Side-chain swaps in a minibinder against a ParB N-terminal domain-containing protein

The target, from a Pseudomonadota ParB N-terminal domain-containing protein: MAKNSLDAYGAAGKTNLLFFDPEKLVLVTDKTSPLYDDRVHLPVDEMMAHNIDYQGIVMPIEISKNPETGDVEVVVGRQRVKACRLANIWRKERGAAPRQVPAIVFKGKREYALDAIVSDVKRI

The starting design, an 82-residue minibinder: GNYIELNPEDMQEVAEEIYAYLEKFESDDIRVYAHAQKDYGAVYVFVNDADVMQEAIDFVEENYGKVDPKYIKLELFDPKYD

In silico complex, binder last:
């Protein structure tokens, strides 16, 4: 039973931030999705993964729940999620506790999410 | 002058006050984050714009200038950071 909308995301925590197992976050690869961005296919950033292993993720990602599937999808922070997954592989190998991903809920409309957040062309 | 400490219990409220001031500068291209980081015992403020960073610096100095800087971390991040 979910206590409130924050618990419905399957996250640990009682603050404004939500915390996720990076394996439970969905990195959208469906090109028809409004949350699709080509950068999802970039190779993992190993230096970022080392940093996350050492200190965790400090700047929160942004997420949105898919109303049809219930999936928690990443709006901003795809590289941090991928890097955290790699860091957790290393941590599991040495018996360390996994890192979690701090997140806040994206407040805008899903259909315009990437236009609002990632367009350097619009800025120029 | 001597700096004062910031109690961990107050950090979320400080983060919320900083965000409340800075949110007026948010836009399609300008992002602001402010939150307490329990693992580090500090308030972290992230902005991706140099002018908004200066606004954050000025606000913190005016309202929290006597707080030891180790408790309120201001960081400029790359607009393309993902």
């Amino acid at each position: 039973m979910a206590k409130n909308s924050l618990d419905a995301y399957g996250a640990a925590g009682k603050t404004n931030l939500l915390f996720f197992d990076p394996e439970k976050l969905v990195l959208v690869t469906d090109k028809t999705s409004p949350l699709y961005d080509d950068r999802v296919h970039l190779p993992v950033d190993e230096m970022m993964a080392h940093n996350i292993d050492y200190q965790g993720i400090v700047m929160p990602i942004e997420i949105s729940k898919n109303p049809e599937t219930g999936d928690v999808e990443v709006v901003v922070g795809r590289q941090r999620v991928k890097a955290c997954r790699l860091a957790n592989i290393w941590r599991k190998e040495r018996g360390a506790a996994p890192r979690q991903v701090p997140a806040i809920v994206f407040k805008g409309k899903r259909e315009y999410a990437l236009d609002a957040i990632v367009s350097d062309v619009k800025r120029i | 002058g001597n700096y004062i400490e910031l109690n961990p219990e107050d950090m979320q409220e400080v983060a919320e006050e900083i965000y409340a001031y800075l949110e007026k500068f948010e836009s399609d291209d300008i992002r602001v984050y402010a939150h307490a980081q329990k693992d580090y015992g500090a308030v972290y403020v992230f902005v991706n714009d140099a002018d908004v960073m200066q606004e954050a610096i000025d606000f913190v100095e005016e309202n929290y200038g006597k707080v030891d800087p180790k408790y309120i971390k201001l960081e400029l991040f790359d607009p393309k950071y993902d």

The site centred on a target loop running from Gly56 to Pro60, together with nearby Leu17, Gln55, Glu62 and Ile104 and the start of a helix at Arg78 to Arg80. The binder met this surface mainly with two strands, the loop between them and its C-terminal tail. All structures and outcomes here were computed with a structural model, so they are plausible but untested.

The first candidate had serine in place of Asp29, a binder loop residue that only grazed target Ala116 and Ser119. Predicted binding was essentially unchanged, and the starting design remained the current lead. Ser29 made no lasting contact, which suggested that the aspartate had contributed little.

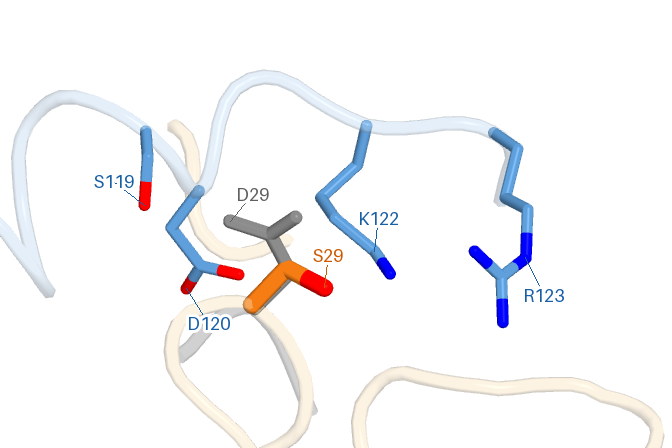
Serine in place of Asp29, with the old side chain gray, the new one orange, and target Ser119, Asp120, Lys122 and Arg123 blue. The close-ups each come from a single predicted structure, whose polar contacts are dashed; the discussion ignores those that don't recur across predictions.

Next came phenylalanine in place of Tyr81, a tail residue that lay against target Met48, Met59 and Arg80. The swap was predicted to strengthen binding, and this candidate became the current lead. Phe81 kept Met59 and Arg80 but left Met48, while binder Asp82 stopped resting on target Arg78. A plain ring probably suited the methionine and the hydrocarbon stem of the arginine, with no hydroxyl to be stripped of water.

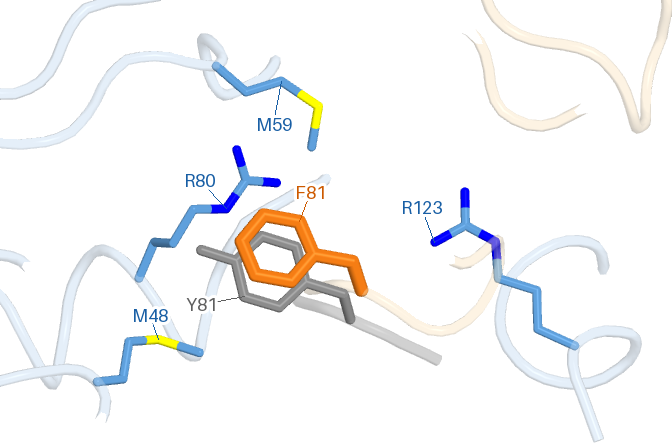
Phenylalanine in place of Tyr81, with target Met48, Met59 and Arg80.

In the binder's first strand, Gln37 touched target Val58 and hydrogen-bonded to its backbone. Arginine in place of Gln37 was predicted to strengthen binding and was carried forward. Arg37 bonded to the backbone of target Ile57 as well as Val58 and reached target Phe19, and binder Asp82 regained its packing against target Arg78. Arginine's length and its array of hydrogen-bond donors likely suited the exposed backbone of this loop.

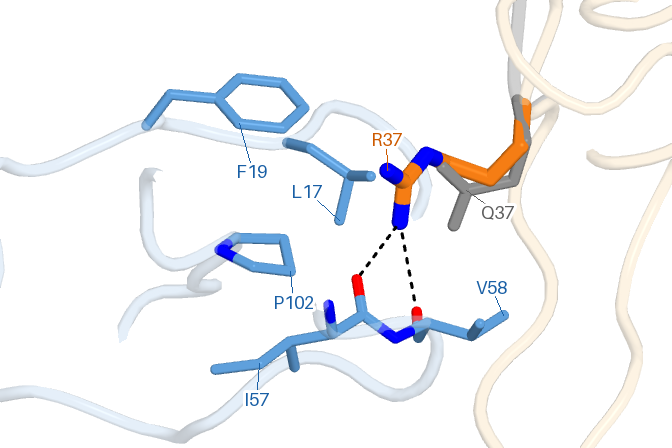
Arginine in place of Gln37, with target Phe19, Ile57 and Val58.

Aspartate in place of Pro79 altered a tail residue that merely brushed target Asp120. The prediction hardly moved, and the swap was set aside. Asp79 found no steady partner, as might be expected at the edge of an interface.

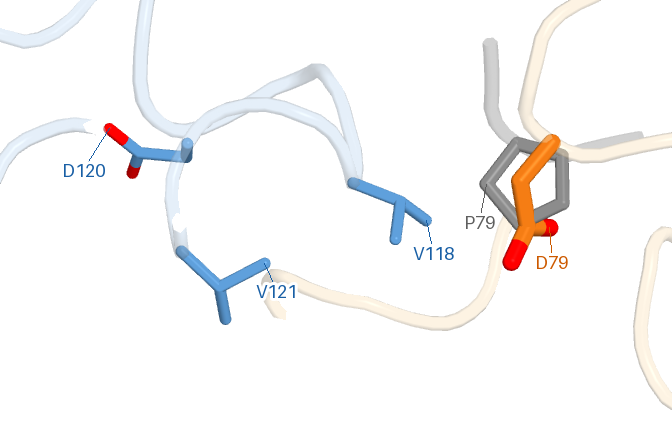
Aspartate in place of Pro79, with target Val118, Asp120 and Val121.

Another candidate carried valine in place of Phe46, whose ring projected from the second strand onto target Val58 and Met59. This was predicted to weaken binding greatly and was dropped. No reliable bound arrangement emerged, so the new contacts were unknown. Valine was presumably too short to fill the space the ring had occupied.

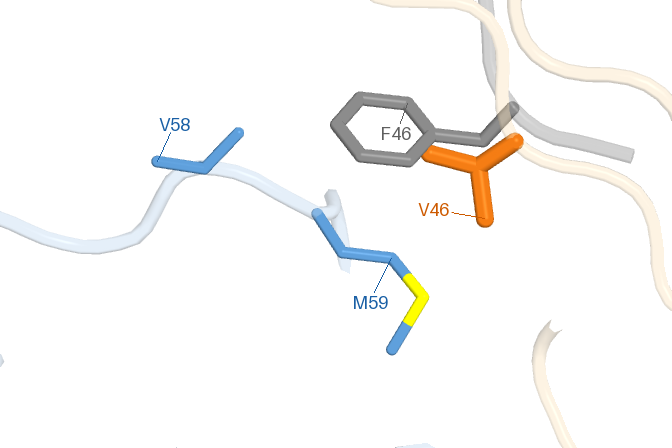
Valine in place of Phe46, with target Val58 and Met59.

In the binder's first helix, Glu16 rested against target Thr15. Aspartate in place of Glu16 left predicted binding about the same and was not kept. Asp16 hydrogen-bonded to Thr15, but binder Gln12 lost its bond to target Asn16, so gain and loss may have cancelled.

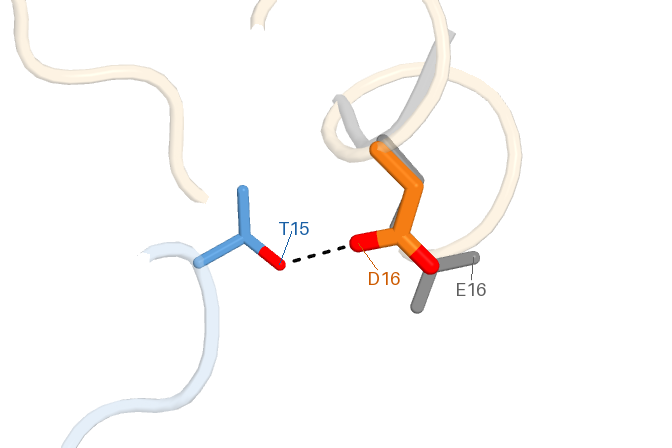
Aspartate in place of Glu16, with target Thr15.

Tyrosine was then tried in place of Arg37, which touched target Phe19 and bonded to the backbone of Ile57 and Val58. The swap was predicted to weaken binding sharply, so arginine stayed. Tyr37 lay on target Leu17 and Val58 and kept the Val58 bond, but the Ile57 bond and Phe19 contact vanished, and binder Tyr40 no longer packed against target Gln55. A rigid, neutral ring apparently could not follow the loop as arginine did.

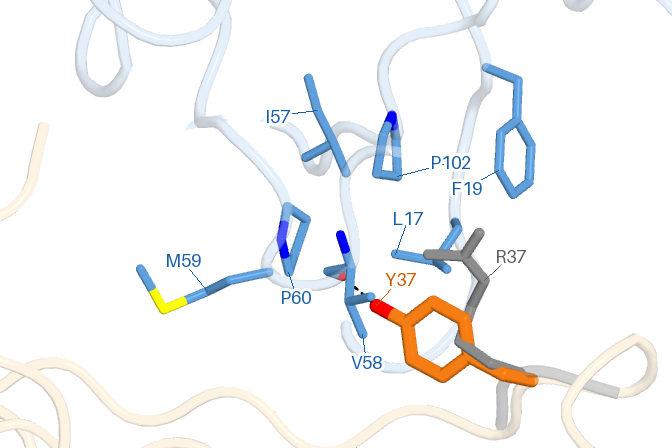
Tyrosine in place of Arg37, with target Leu17, Phe19, Ile57 and Val58.

On the same strand, His35 sat against target Leu17 and Pro60. With tyrosine in place of His35, binding was predicted to weaken greatly, and the current lead stood. Tyr35 kept those contacts, added target Thr15 and bonded to the backbone of target Val58, while binder Asp82 gained contact with target Arg39 and a salt bridge to Arg78. These gains did not explain the result, though the larger ring may have crowded the site.

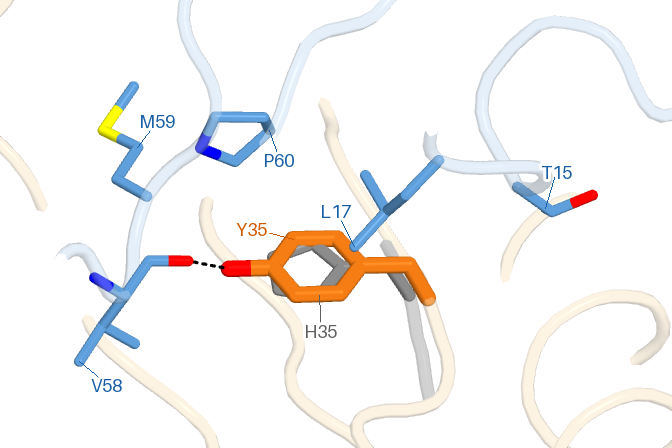
Tyrosine in place of His35, with target Thr15, Leu17, Val58 and Pro60.

The binder's terminal residue, Asp82, nestled against target Gly77, Arg78 and Gln79, with hydrogen bonds along the backbone from Gly77 to Arg80. Glutamine in place of Asp82 was predicted to weaken binding and was discarded. Gln82 only skimmed that stretch. The first turn of a helix exposes backbone NH groups that favor a negative charge, and a neutral amide probably served them less well.

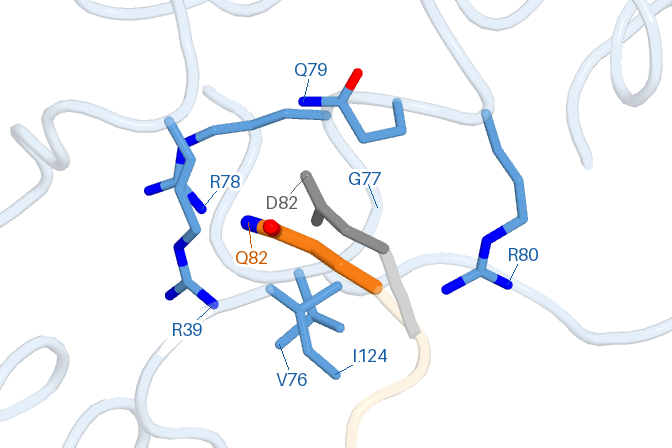
Glutamine in place of Asp82, with target Gly77, Arg78, Gln79 and Arg80.

Serine in place of Ala34 changed a strand residue in faint contact with target Lys14 and Thr15. It made no appreciable difference to predicted binding, and alanine was retained. Ser34 was just as peripheral, and a new salt bridge between binder Lys80 and target Asp120 brought no evident benefit.

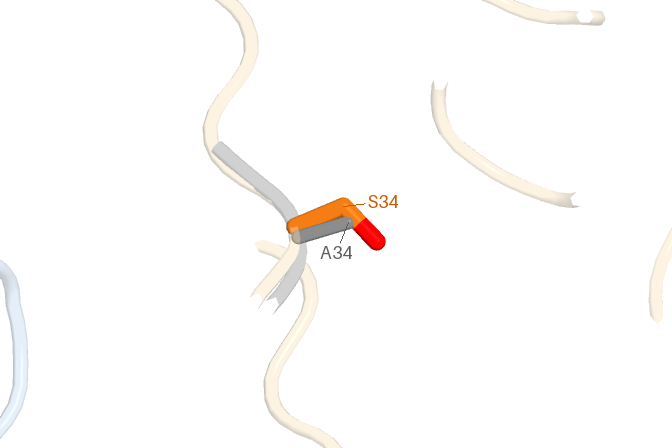
Serine in place of Ala34, with no target residue near enough to be drawn.

The following candidate had valine in place of His35, the residue lying against target Leu17 and Pro60. It was predicted to strengthen binding and became the current lead. Val35 held the same contacts, while binder Tyr33 gained packing against target Lys14, and binder Arg37 against target Val58. A compact, nonpolar residue that favors strands may have let its neighbors settle closer, which would also fit the poor showing of tyrosine here.

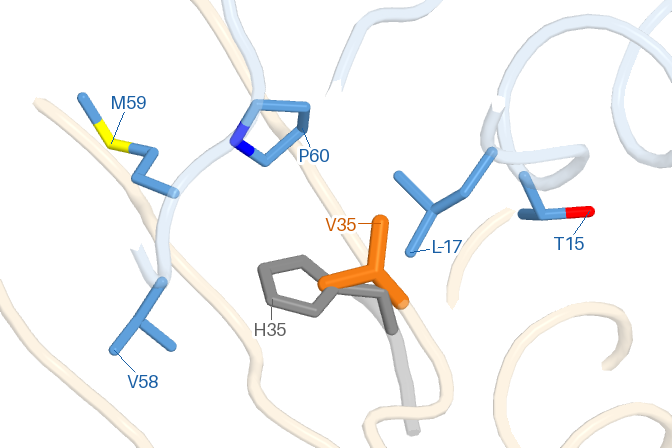
Valine in place of His35, with target Leu17, Val58 and Pro60.

Binder Tyr33 now touched target Lys14, Met59, Pro60, Glu62 and Ile104, and hydrogen-bonded to Glu62. Lysine in place of Tyr33 was predicted to weaken binding severely and was not adopted. The model could not place this candidate on the target with confidence. Although lysine could in principle pair with Glu62, it probably could not replace the ring's broad packing surface.

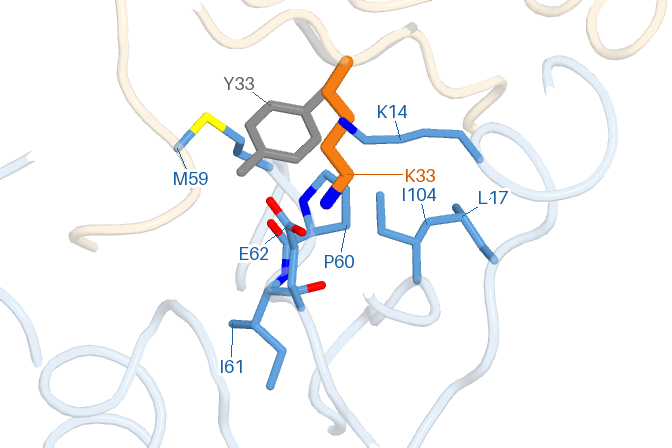
Lysine in place of Tyr33, laid onto the current lead's pose, with target Lys14, Met59, Pro60, Glu62 and Ile104.

Glycine in place of Ala34 removed a methyl group from a residue that scarcely reached target Thr15. Predicted binding stayed level, so the current lead was unchanged. Gly34 remained marginal. Binder Tyr19 gained a hydrogen bond to target Lys107, and binder Glu23 and Glu26 formed salt bridges to it, without any clear net effect.

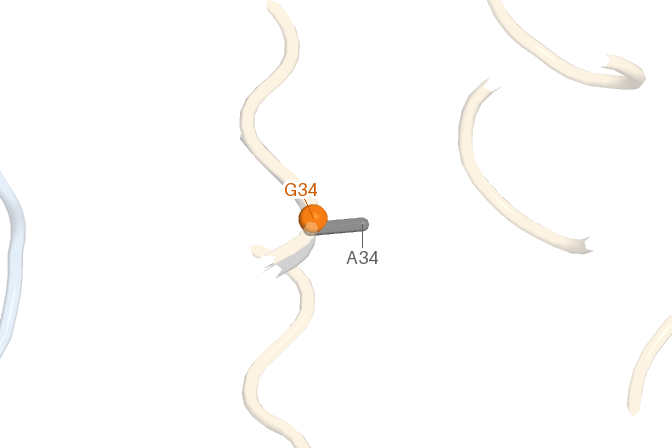
Glycine in place of Ala34, with no target residue close enough to appear.

In the tail, Phe77 leaned on target Met59. Valine in place of Phe77 was predicted to weaken binding, and the ring was kept. Val77 still touched Met59, but binder Arg37 lost target Phe19, and binder Asp82 lost hydrogen bonds to target Gln79 and Arg80. Binder Arg31 paired with target Glu62 while nearing the like charge of target Lys14. The larger ring may have helped to seat the wider interface.

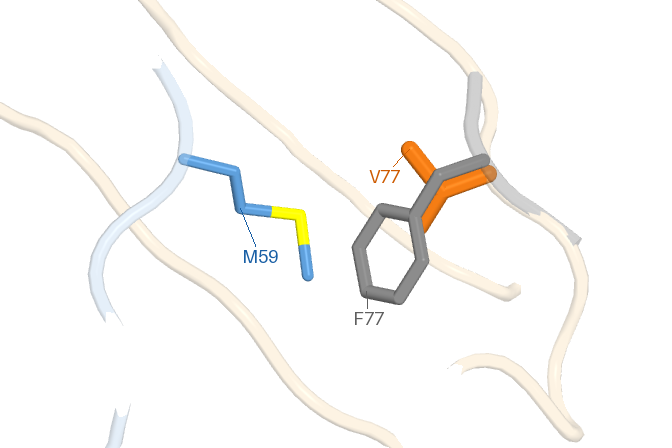
Valine in place of Phe77, with target Met59.

Tryptophan in place of Asp82 changed the residue bonded to the target backbone from Gly77 to Arg80. Binding was predicted to weaken, and the swap was rejected. The binder shifted, with Trp82 lying on target Ser119, Asp120 and Val121 and binder Phe81 leaving target Met59 and Arg80. New links from binder Arg31 to target Glu62 and Ala116 evidently did not compensate. As with glutamine, losing the small acidic side chain seemed to unmoor the terminus.

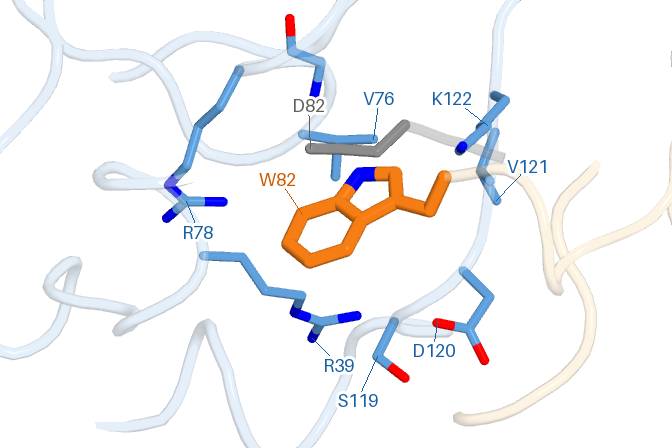
Tryptophan in place of Asp82, with target Gly77, Arg78, Ser119, Asp120 and Val121.

A further candidate put glutamine in place of Phe81, which rested on target Met59 and Arg80. This swap was predicted to weaken binding and was left out. Gln81 had no stable contact, and neighboring Asp82 lost its hold on target Gln79 and a backbone bond to Arg80, despite gaining a salt bridge to Arg78. The nonpolar ring likely both packed against the target and positioned the terminus.

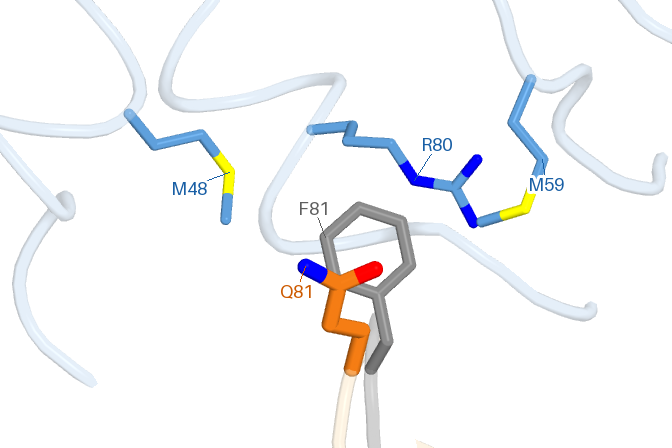
Glutamine in place of Phe81, with target Met48, Met59 and Arg80.

Glutamine in place of Glu16 removed the charge from the helix residue that lay against target Thr15. The prediction was much the same, and glutamate stayed. Gln16 made the same contact, so charge seemed to matter little there.

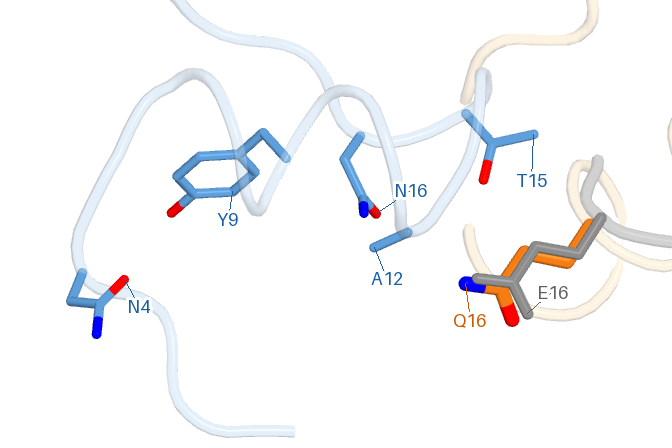
Glutamine in place of Glu16, with target Ala12, Thr15 and Asn16.

The best design overall combined Val35, Arg37 and Phe81. Its interface was modelled with confidence, and it was predicted to bind far more strongly than the starting design.

Its sequence: GNYIELNPEDMQEVAEEIYAYLEKFESDDIRVYAVARKDYGAVYVFVNDADVMQEAIDFVEENYGKVDPKYIKLELFDPKFD

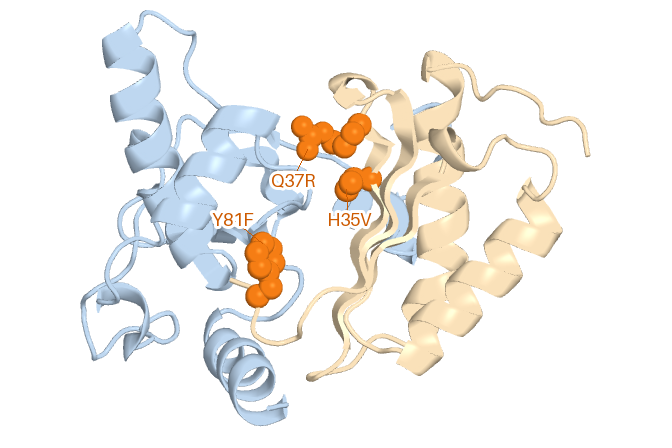
The whole final complex, with the target pale blue, the binder pale orange and the side chains that differ from the start as orange spheres.

The predictions favored a binder that surrounded target Val58, Met59 and Pro60 with aromatic side chains. Binder Tyr33 and Phe46 were the most sensitive of those tested, followed by Phe77 and Phe81, while Tyr40 and Tyr44 also touched Val58 but were never varied. Binder position 35 did best with a small nonpolar valine against target Leu17 and Pro60. Polar anchoring came largely through the target's backbone, with binder Arg37 at Ile57 and Val58 and binder Asp82 at the start of the target helix.

The predictions argued against shrinking the rings at binder positions 46 and 77, trading those at 33 and 81 for flexible polar chains, placing tyrosine at 35 or 37, or giving up the acidic side chain at 82. The swaps tried at 16, 29, 34 and 79 made little difference, and added contacts alone were an unreliable sign of stronger predicted binding.